A nanobody on an acyl carrier protein, one substitution at a time

The target here is an acyl carrier protein from Paraburkholderia, a member of the family of small proteins that ferry growing fatty acid chains between enzymes. The sequence used may be one domain of it.

Target sequence: MQTNIEERVKKIIAEKMDIPATGISNGASLVADIGCDSLDLLELVMDVEDEFGLEISDEGAEKLQTVQQVIDYVMAEVAA

The binder is a nanobody, a single antibody domain that reaches its target mainly through three loops, CDR1, CDR2 and CDR3.

Starting design: EVQLVESGGGLVQAGGSLRLSCVASGIISSLDNAAWYRQPPGNERDWVATIIPDYTNYADSVKGRFTVSRDNAKNTLYLQMNSLEPEDTATYYCWDIRNGIWGQGTLVTVSS

Predicted structure:
Amino acid sequence: MQTNIEERVKKIIAEKMDIPATGISNGASLVADIGCDSLDLLELVMDVEDEFGLEISDEGAEKLQTVQQVIDYVMAEVAA
Amino acid sequence: EVQLVESGGGLVQAGGSLRLSCVASGIISSLDNAAWYRQPPGNERDWVATIIPDYTNYADSVKGRFTVSRDNAKNTLYLQMNSLEPEDTATYYCWDIRNGIWGQGTLVTVSS
């Protein structure tokens, strides 16, 4: 299993959105709580793909609405 | 065909317990990577709990009260809910992480 996927996902979000990683709640909505707009979401998905060596379909990306959903998706894909 | 079916919801008094079930079938041959969400009336769907091999996590609001588990032989996901509060009132959904498939939902109403 890859090292601390939760921490790596939160780091990506923190750097993209210029906020402290320690302030990111797992249940936080990317739009409503973190404040991502549509460009931020596209860039976030791309950064996650690059970090973990994944390909995330447009349909799959649309379903990722919270920090935990991103973590869960990455965890499930890496374990496969 | 039916893919995810939640059950076990109902009316319960505050302080009570319920156990929800989610049964997978069809293209979901294994519910290895799953989560529970809930949608309170008039609100967005909130994450509740996640279970993946070697990884389990819970929303802060339910830690210590809810337990997620899985029975691989029955292809079934469970959510044990204890010490229920009126704020837990919601439609509860299971979520297949890899396929991105929601269940139909089961309503839980917690009365004072």
């Amino acid at each position: 299993m890859q090292t601390n996927i939760e921490e790596r996902v939160k780091k990506i979000i923190a750097e993209k959105m210029d906020i402290p990683a320690t302030g990111i709640s797992n249940g936080a909505s990317l739009v409503a709580d973190i404040g991502c707009d549509s460009l931020d979401l596209l860039e976030l998905v791309m950064d996650v793909e690059d970090e973990f060596g994944l390909e995330i379909s447009d349909e799959g990306a649309e379903k990722l609405q919270t920090v935990q959903q991103v973590i869960d998706y990455v965890m499930a894909e890496v374990a496969a | 065909e039916v893919q995810l079916v939640e059950s076990g919801g109902g009316l319960v008094q505050a302080g009570g317990s319920l156990r929800l079930s989610c049964v997978a079938s069809g293209i979901i041959s294994s519910l290895d990577n799953a989560a529970w969400y809930r949608q309170p009336p008039g609100n967005e769907r909130d994450w509740v709990a996640t279970i993946i091999p070697d990884y389990t996590n819970y929303a802060d609001s339910v830690k210590g009260r809810f337990t997620v588990s899985r029975d691989n032989a029955k292809n079934t996901l469970y959510l044990q809910m204890n010490s229920l509060e009126p704020e837990d009132t919601a439609t509860y959904y299971c979520w297949d992480i890899r396929n991105g498939i929601w269940g139909q939902g089961t309503l839980v109403t917690v009365s004072s």

Both chains are numbered sequentially, so the nanobody's numbers follow no antibody scheme. Every structure and every outcome below was computed, not measured in a laboratory.

In its modelled pose, the starting nanobody sat mostly on helical parts of the target. From CDR2, Thr50 hydrogen-bonded to the target's Asp72, Ile52 lay against Asp72 and Met75, and Tyr55 and Asn57 both hydrogen-bonded to Gln68. From CDR3, Trp95 touched Lys63, Ile97 covered Asp72, Arg98 rested on Ala76, and the backbone of Gly100 hydrogen-bonded to Lys63. Asn33 in CDR1 also met Ala76, while framework residues Tyr37 and Trp47 reached Gln69 and Gln68. This was the first current lead.

The first variant combined T50V, R98T, N99D and G100W. Modelled in complex with the target, it was seemingly a weaker binder, so the lead stayed as it was. The model gave no reliable placement for the new side chains. What was at stake is clearer: Thr50's hydrogen bond to Asp72 and Arg98's contact with Ala76. Valine cannot make that hydrogen bond, which may have contributed, but four changes at once leave the blame unassigned.

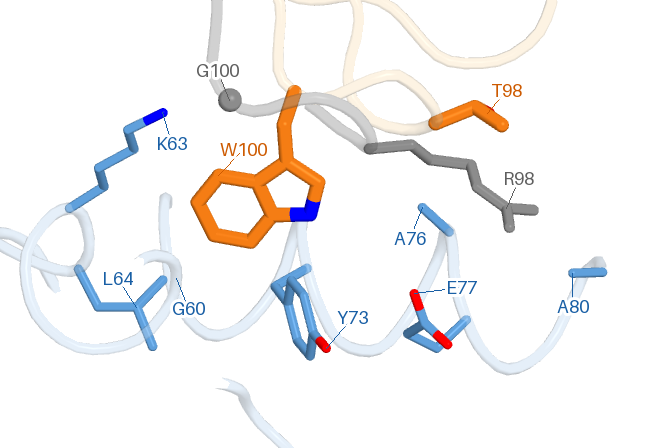
Close-up of G100W and R98T near the target's Gly60, Lys63, Tyr73 and Ala76, with old side chains gray, new ones orange and target residues blue. Throughout, dashed lines are the polar contacts of just the one model drawn; a bond that most other predictions lack is treated as absent in the text.

Next came G100L alone, in CDR3. Grafting it onto the lead improved the predicted grip on the target, and it was carried forward. Glycine had offered only its backbone, hydrogen-bonded to the target's Lys63. Leucine kept that bond and added a side chain that lay against Gly60, Lys63 and Tyr73. The likely benefit is the extra nonpolar surface covered.

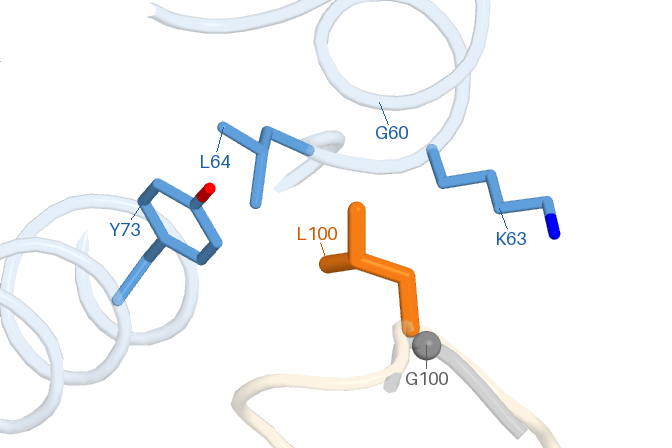
Close-up of G100L beside the target's Gly60, Lys63, Leu64 and Tyr73.

The following variant brought N33I, A35Y, I52K and R98G to the new lead. Together they were predicted to weaken binding to the target by a large margin, and they were dropped. In the lead, Asn33 and Arg98 both touched Ala76, Ile52 lay on Asp72, and Arg98 also formed a salt bridge with the target's Glu77. The replacements could not be placed with confidence. Glycine has no side chain to form that salt bridge, a plausible part of the loss, though not one this combination can isolate.

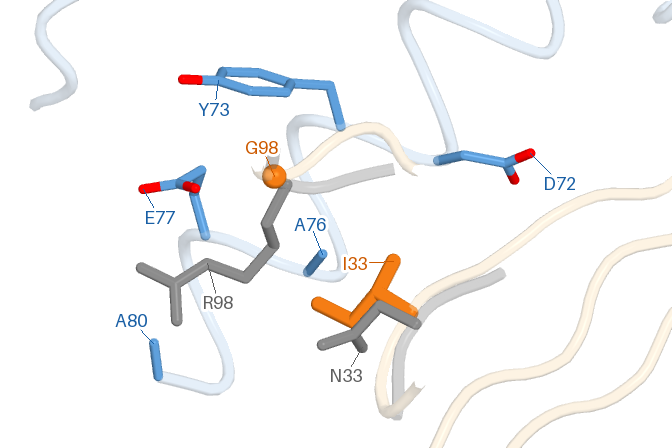
Close-up of R98G and N33I, laid onto the earlier design's pose, near the target's Asp72, Ala76 and Glu77.

Another four-part variant carried Y55T, N57F, I97T and R98Y. The modelled interface was expected to be far less stable, and the lead was kept. Before the change, Tyr55 hydrogen-bonded to the target's Gln68 and sat on Met75, Ile97 covered Asp72 and Tyr73, and Arg98 held Ala76 and Glu77; Asn57 made only marginal contact. No trustworthy new contacts emerged. Tyrosine lacks arginine's positive charge for Glu77, which may be one reason among several.

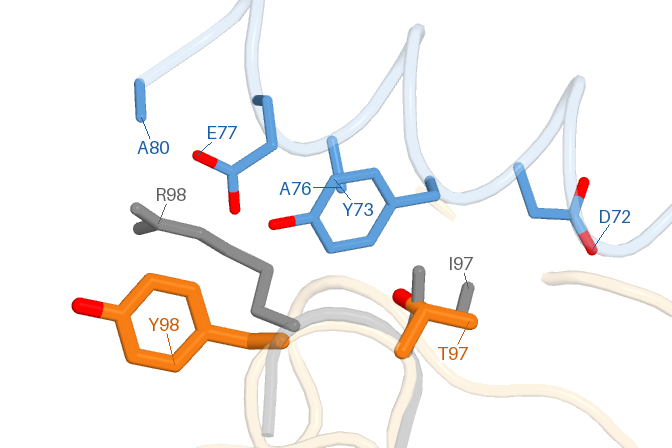
Close-up of I97T and R98Y, laid onto the earlier design's pose, near the target's Asp72, Tyr73, Ala76 and Glu77.

T50K was then tried alone, in CDR2. The modelled complex was seemingly a much weaker binder, and the substitution was not kept. Thr50 had been hydrogen-bonded to the target's Asp72. Lysine's positive charge ought to suit that acidic residue, so charge does not account for the drop, and with the new side chain's position uncertain, the contacts offer no explanation.

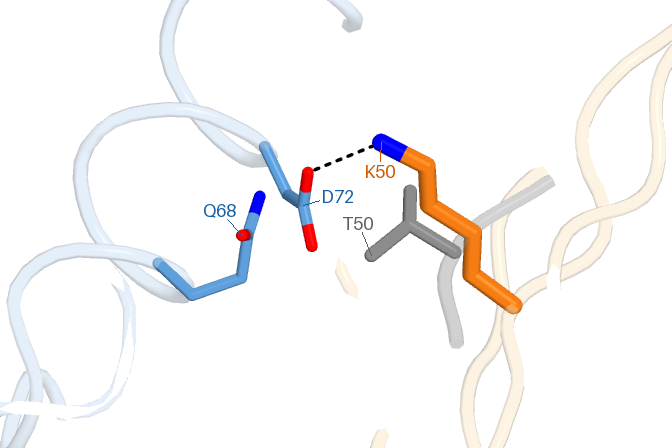
Close-up of T50K near the target's Gln68 and Asp72.

The next variant joined T50R, Y55H, W95R and R98F. Grafting all four onto the lead loosened its predicted grip severely, so none was retained. They replaced the Thr50 bond to the target's Asp72, Tyr55's contacts with Gln68 and Met75, and Arg98's salt bridge with Glu77. Trp95 had only grazed Lys63 and Gln69. The new arrangement could not be read reliably. An arginine at 95 would bring positive charge near Lys63, a possible source of repulsion, but the four effects cannot be separated.

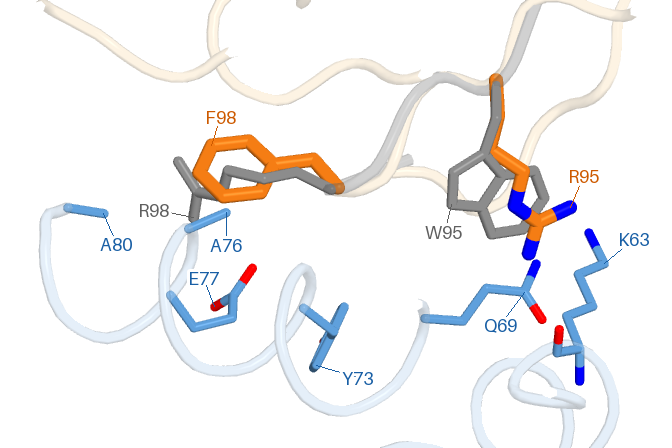
Close-up of R98F and W95R, laid onto the earlier design's pose, near the target's Lys63, Gln69, Ala76 and Glu77.

T50L returned to position 50 by itself. It was predicted to weaken binding to the target greatly, and the lead was unchanged. This time the new side chain was visible: leucine lay against the target's Asp72 and Met75, but the hydrogen bond to Asp72 was gone from position 50. Tyr37 picked up a bond to Asp72, while Tyr55 lost its bond to Gln68. A likely reason is that a nonpolar side chain cannot satisfy the charged Asp72.

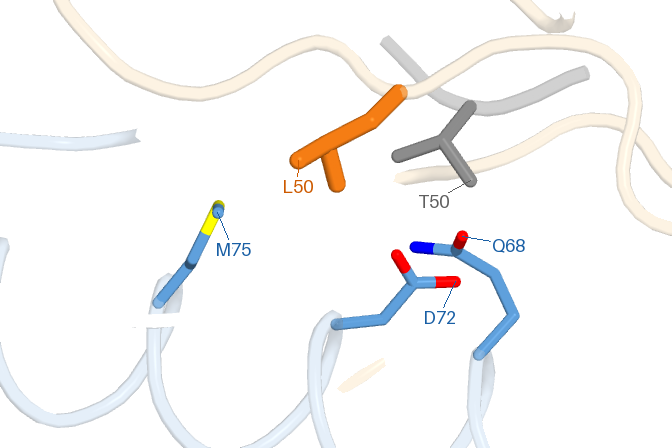
Close-up of T50L near the target's Gln68, Asp72 and Met75.

L31I was a small swap in CDR1. The interface was plausibly as stable as before, by prediction, so the lead was left alone. Neither leucine nor isoleucine had any steady contact with the target. The two side chains are also similar in size and greasiness, which fits the lack of effect.

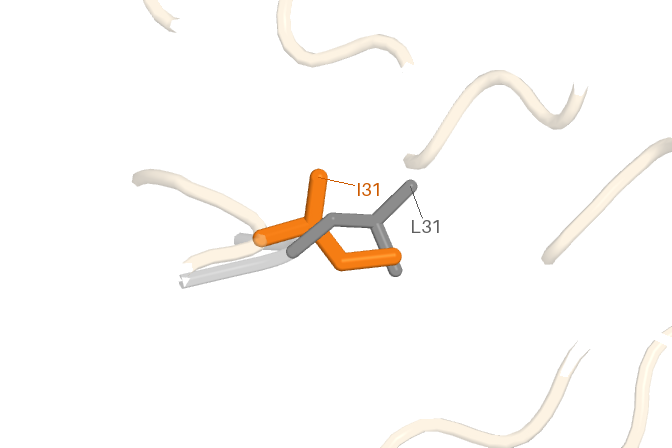
Close-up of L31I, with no target residue near enough to be drawn.

N33H, T50V, Y55E and W95R followed as a group. Modelled with the target, this variant was seemingly a far weaker binder, and the lead stood. The substitutions touched Asn33's contact with the target's Ala76, Thr50's bond to Asp72, Tyr55's hold on Gln68 and Met75, and Trp95's light touch on Lys63 and Gln69. Their replacements had no dependable positions. Losing the polar group at 50 is one plausible factor, but the group cannot be untangled.

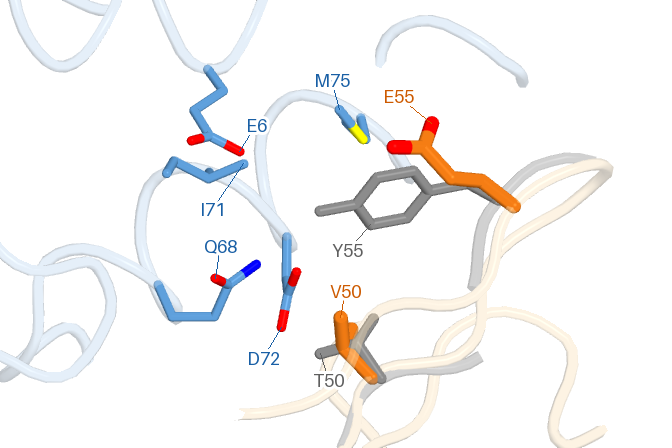
Close-up of Y55E and T50V, laid onto the earlier design's pose, near the target's Gln68, Asp72 and Met75.

R98S tested the CDR3 arginine alone. Grafting it onto the lead loosened the predicted grip on the target, and arginine stayed. Arg98 had rested on Ala76 and paired with Glu77. Serine only brushed Tyr73 and Ala76, and the salt bridge disappeared. The short, uncharged side chain probably cannot replace either the reach or the charge.

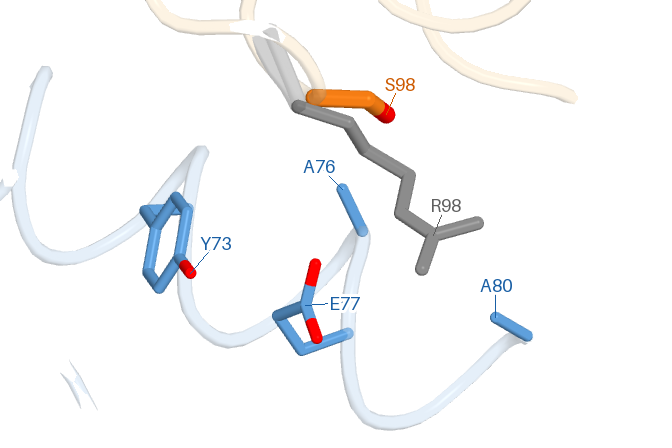
Close-up of R98S near the target's Tyr73, Ala76 and Glu77.

L31I came back, now paired with I52L in CDR2. The pair was predicted to strengthen binding to the target, and both were carried into the lead. Residue 31 still had no steady contact. At 52, isoleucine had lain on the target's Asp72, whereas leucine lay on Met75. Since L31I alone had made no difference on this same background, I52L is the likelier source of the gain, perhaps because nonpolar leucine suits methionine better than a charged aspartate.

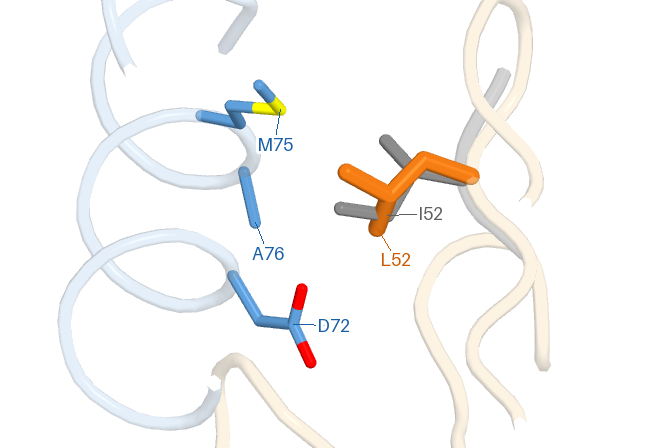
Close-up of I52L near the target's Asp72, Met75 and Ala76.

T50N and L100Q were then combined. The resulting interface was plausibly less stable, by prediction, and neither was kept. On paper the contacts held up well: Asn50 kept the hydrogen bond to the target's Asp72, and Gln100 stayed against Gly60, Lys63 and Tyr73, with its side chain adding a hydrogen bond to Gly60's backbone. The contacts therefore do not explain the drop. Glutamine may pay more than leucine to leave water, but the pair does not isolate that cost.

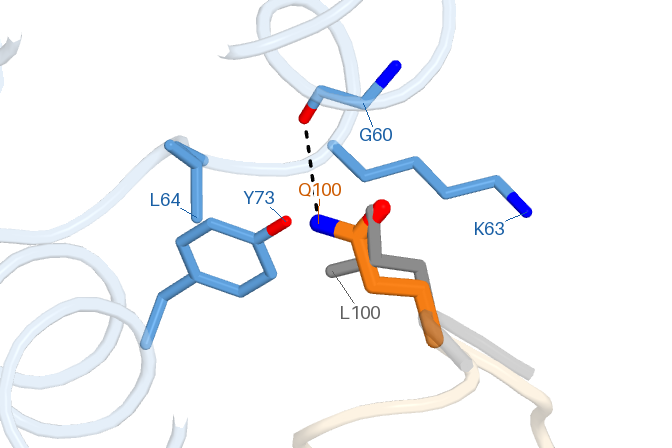
Close-up of L100Q near the target's Gly60, Lys63, Leu64 and Tyr73.

N57Q and I97Q were introduced together. The modelled complex was seemingly a much weaker binder, and the lead remained. Asn57 had hydrogen-bonded to the target's Gln68, and Ile97 had covered Asp72 and Tyr73. Neither glutamine could be placed confidently. Trading greasy isoleucine for a polar side chain may have hurt, although this pair alone cannot show which position mattered.

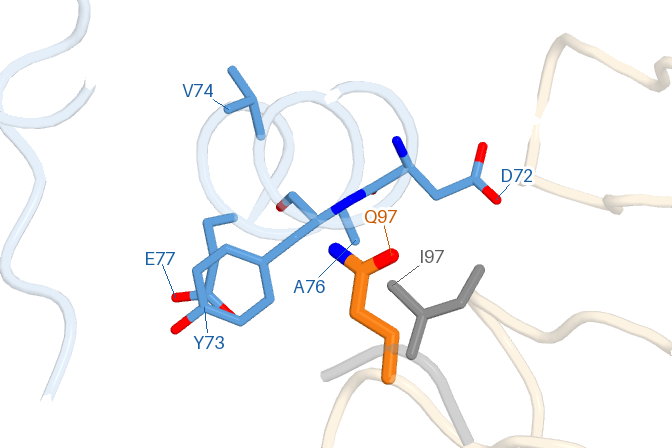
Close-up of I97Q, laid onto the earlier design's pose, near the target's Asp72, Tyr73 and Ala76.

I97H put position 97 to the test alone. Grafting it onto the lead loosened its predicted grip drastically, so isoleucine was retained. The contacts at risk were again those with the target's Asp72 and Tyr73, and histidine's own contacts were too uncertain to interpret. The result suggests that this spot prefers a nonpolar side chain to a polar ring.

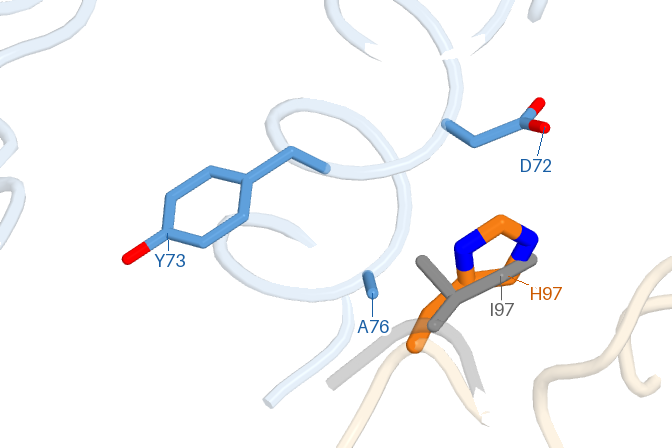
Close-up of I97H near the target's Asp72, Tyr73 and Ala76.

T50K was tried again, on the improved background. It was predicted to weaken binding to the target, and threonine stayed in the lead. Lysine did form a salt bridge with the target's Asp72. Elsewhere, though, Tyr55 lost its bond to Gln68, Ile97 left Tyr73, and the binder's Glu44 came close to the target's Asp33, two like charges. Those losses may have outweighed the salt bridge.

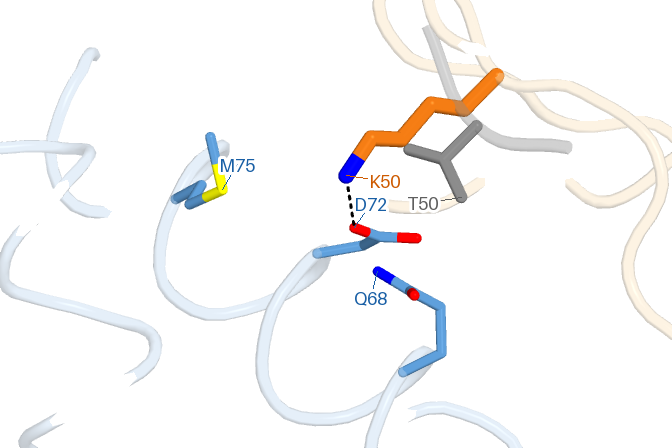
Close-up of T50K near the target's Gln68, Asp72 and Met75.

L52Y revisited the CDR2 leucine. The interface was plausibly far less stable, by prediction, and leucine was kept. Tyrosine stayed on the target's Met75 and gained a hydrogen bond to Asp72. Meanwhile Tyr55 lost both its bond to Gln68 and its contact with Met75, and Ile97 no longer met Tyr73. The bulkier ring probably crowded its neighbors.

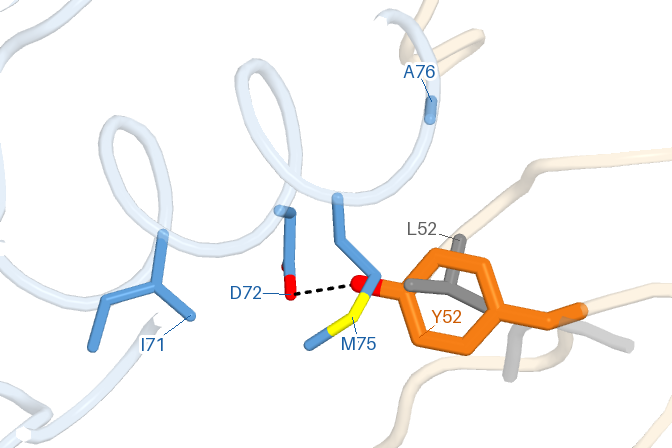
Close-up of L52Y near the target's Ile71, Asp72, Met75 and Ala76.

Y55N changed the CDR2 tyrosine alone. Modelled with the target, the variant was seemingly a weaker binder, and the lead was unchanged. Tyr55 had hydrogen-bonded to the target's Glu6 and Gln68 while covering Met75. Asparagine lost those bonds and merely skimmed Met75. It is probably too small to do both jobs, and it lacks the aromatic ring.

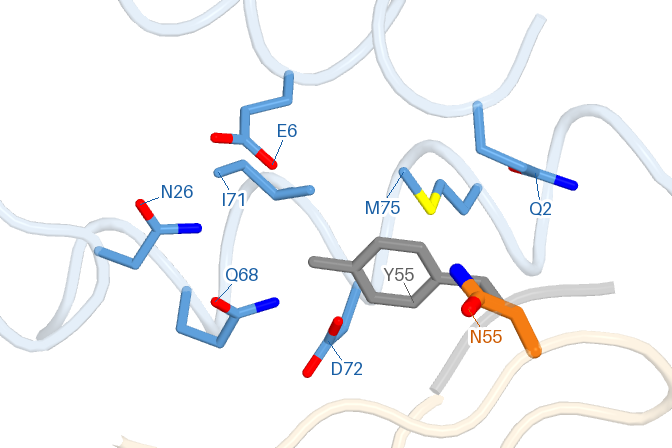
Close-up of Y55N near the target's Glu6, Gln68, Asp72 and Met75.

The last variant brought together I28G, S29A, T50K and N99K. Grafting the four onto the lead improved its predicted grip on the target, and all were adopted. Residues 28 and 29 had no steady contact before or after. Lys50 formed a salt bridge with the target's Asp72, and Lys99 just reached Lys63. Yet Tyr55 again lost its bond to Gln68, and Glu44 again sat near Asp33. Because T50K alone had been worse on this same background, the gain depended on its companions, and the contacts do not show how.

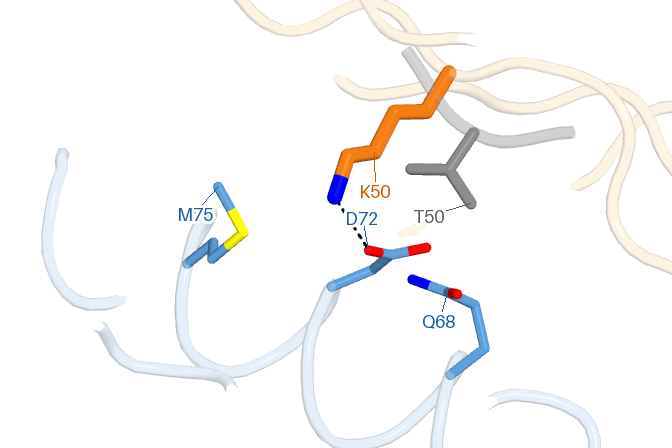
Close-up of T50K near the target's Gln68, Asp72 and Met75.

That variant is the overall best, predicted to bind far better than the starting design, through an interface modelled with moderate confidence.

Final design: EVQLVESGGGLVQAGGSLRLSCVASGIGASIDNAAWYRQPPGNERDWVAKILPDYTNYADSVKGRFTVSRDNAKNTLYLQMNSLEPEDTATYYCWDIRKLIWGQGTLVTVSS

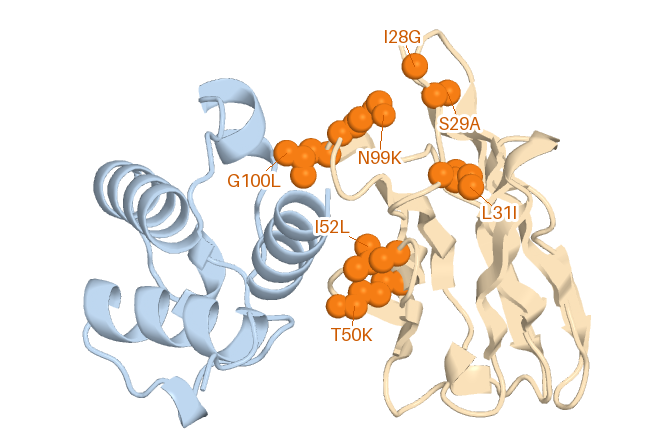
The whole final complex, with the target pale blue, the binder pale orange and the side chains that differ from the start shown as orange spheres.

What does this target seem to want? The predictions favor a nonpolar patch flanked by well-placed charge. At binder position 100, leucine beat glycine, covering the target's Gly60, Lys63 and Tyr73; tryptophan and glutamine appeared only in losing combinations. At 52, leucine against Met75 looks best, and tyrosine is best avoided. At 97, keep isoleucine: histidine alone was much worse, and threonine and glutamine fared badly in company.

Position 98 favors arginine, which touches Ala76 and pairs with Glu77. Serine alone was worse, and no combination that removed the arginine did well. Position 55 favors tyrosine, whose ring covers Met75; asparagine alone was worse.

Position 50 faces Asp72 and calls for care. Leucine was much worse there, and valine appeared only in losing groups. Threonine's hydrogen bond served well, while lysine's salt bridge paid off only alongside I28G, S29A and N99K, so that set is best treated as a unit. The evidence is thinner for Asn33 and Trp95, which were replaced only within losing groups; keeping them is the cautious choice. Position 31, away from the target, tolerated leucine or isoleucine equally. The broader lesson is that a new contact is not enough: the predictions favor changes that add one without costing the neighbors theirs.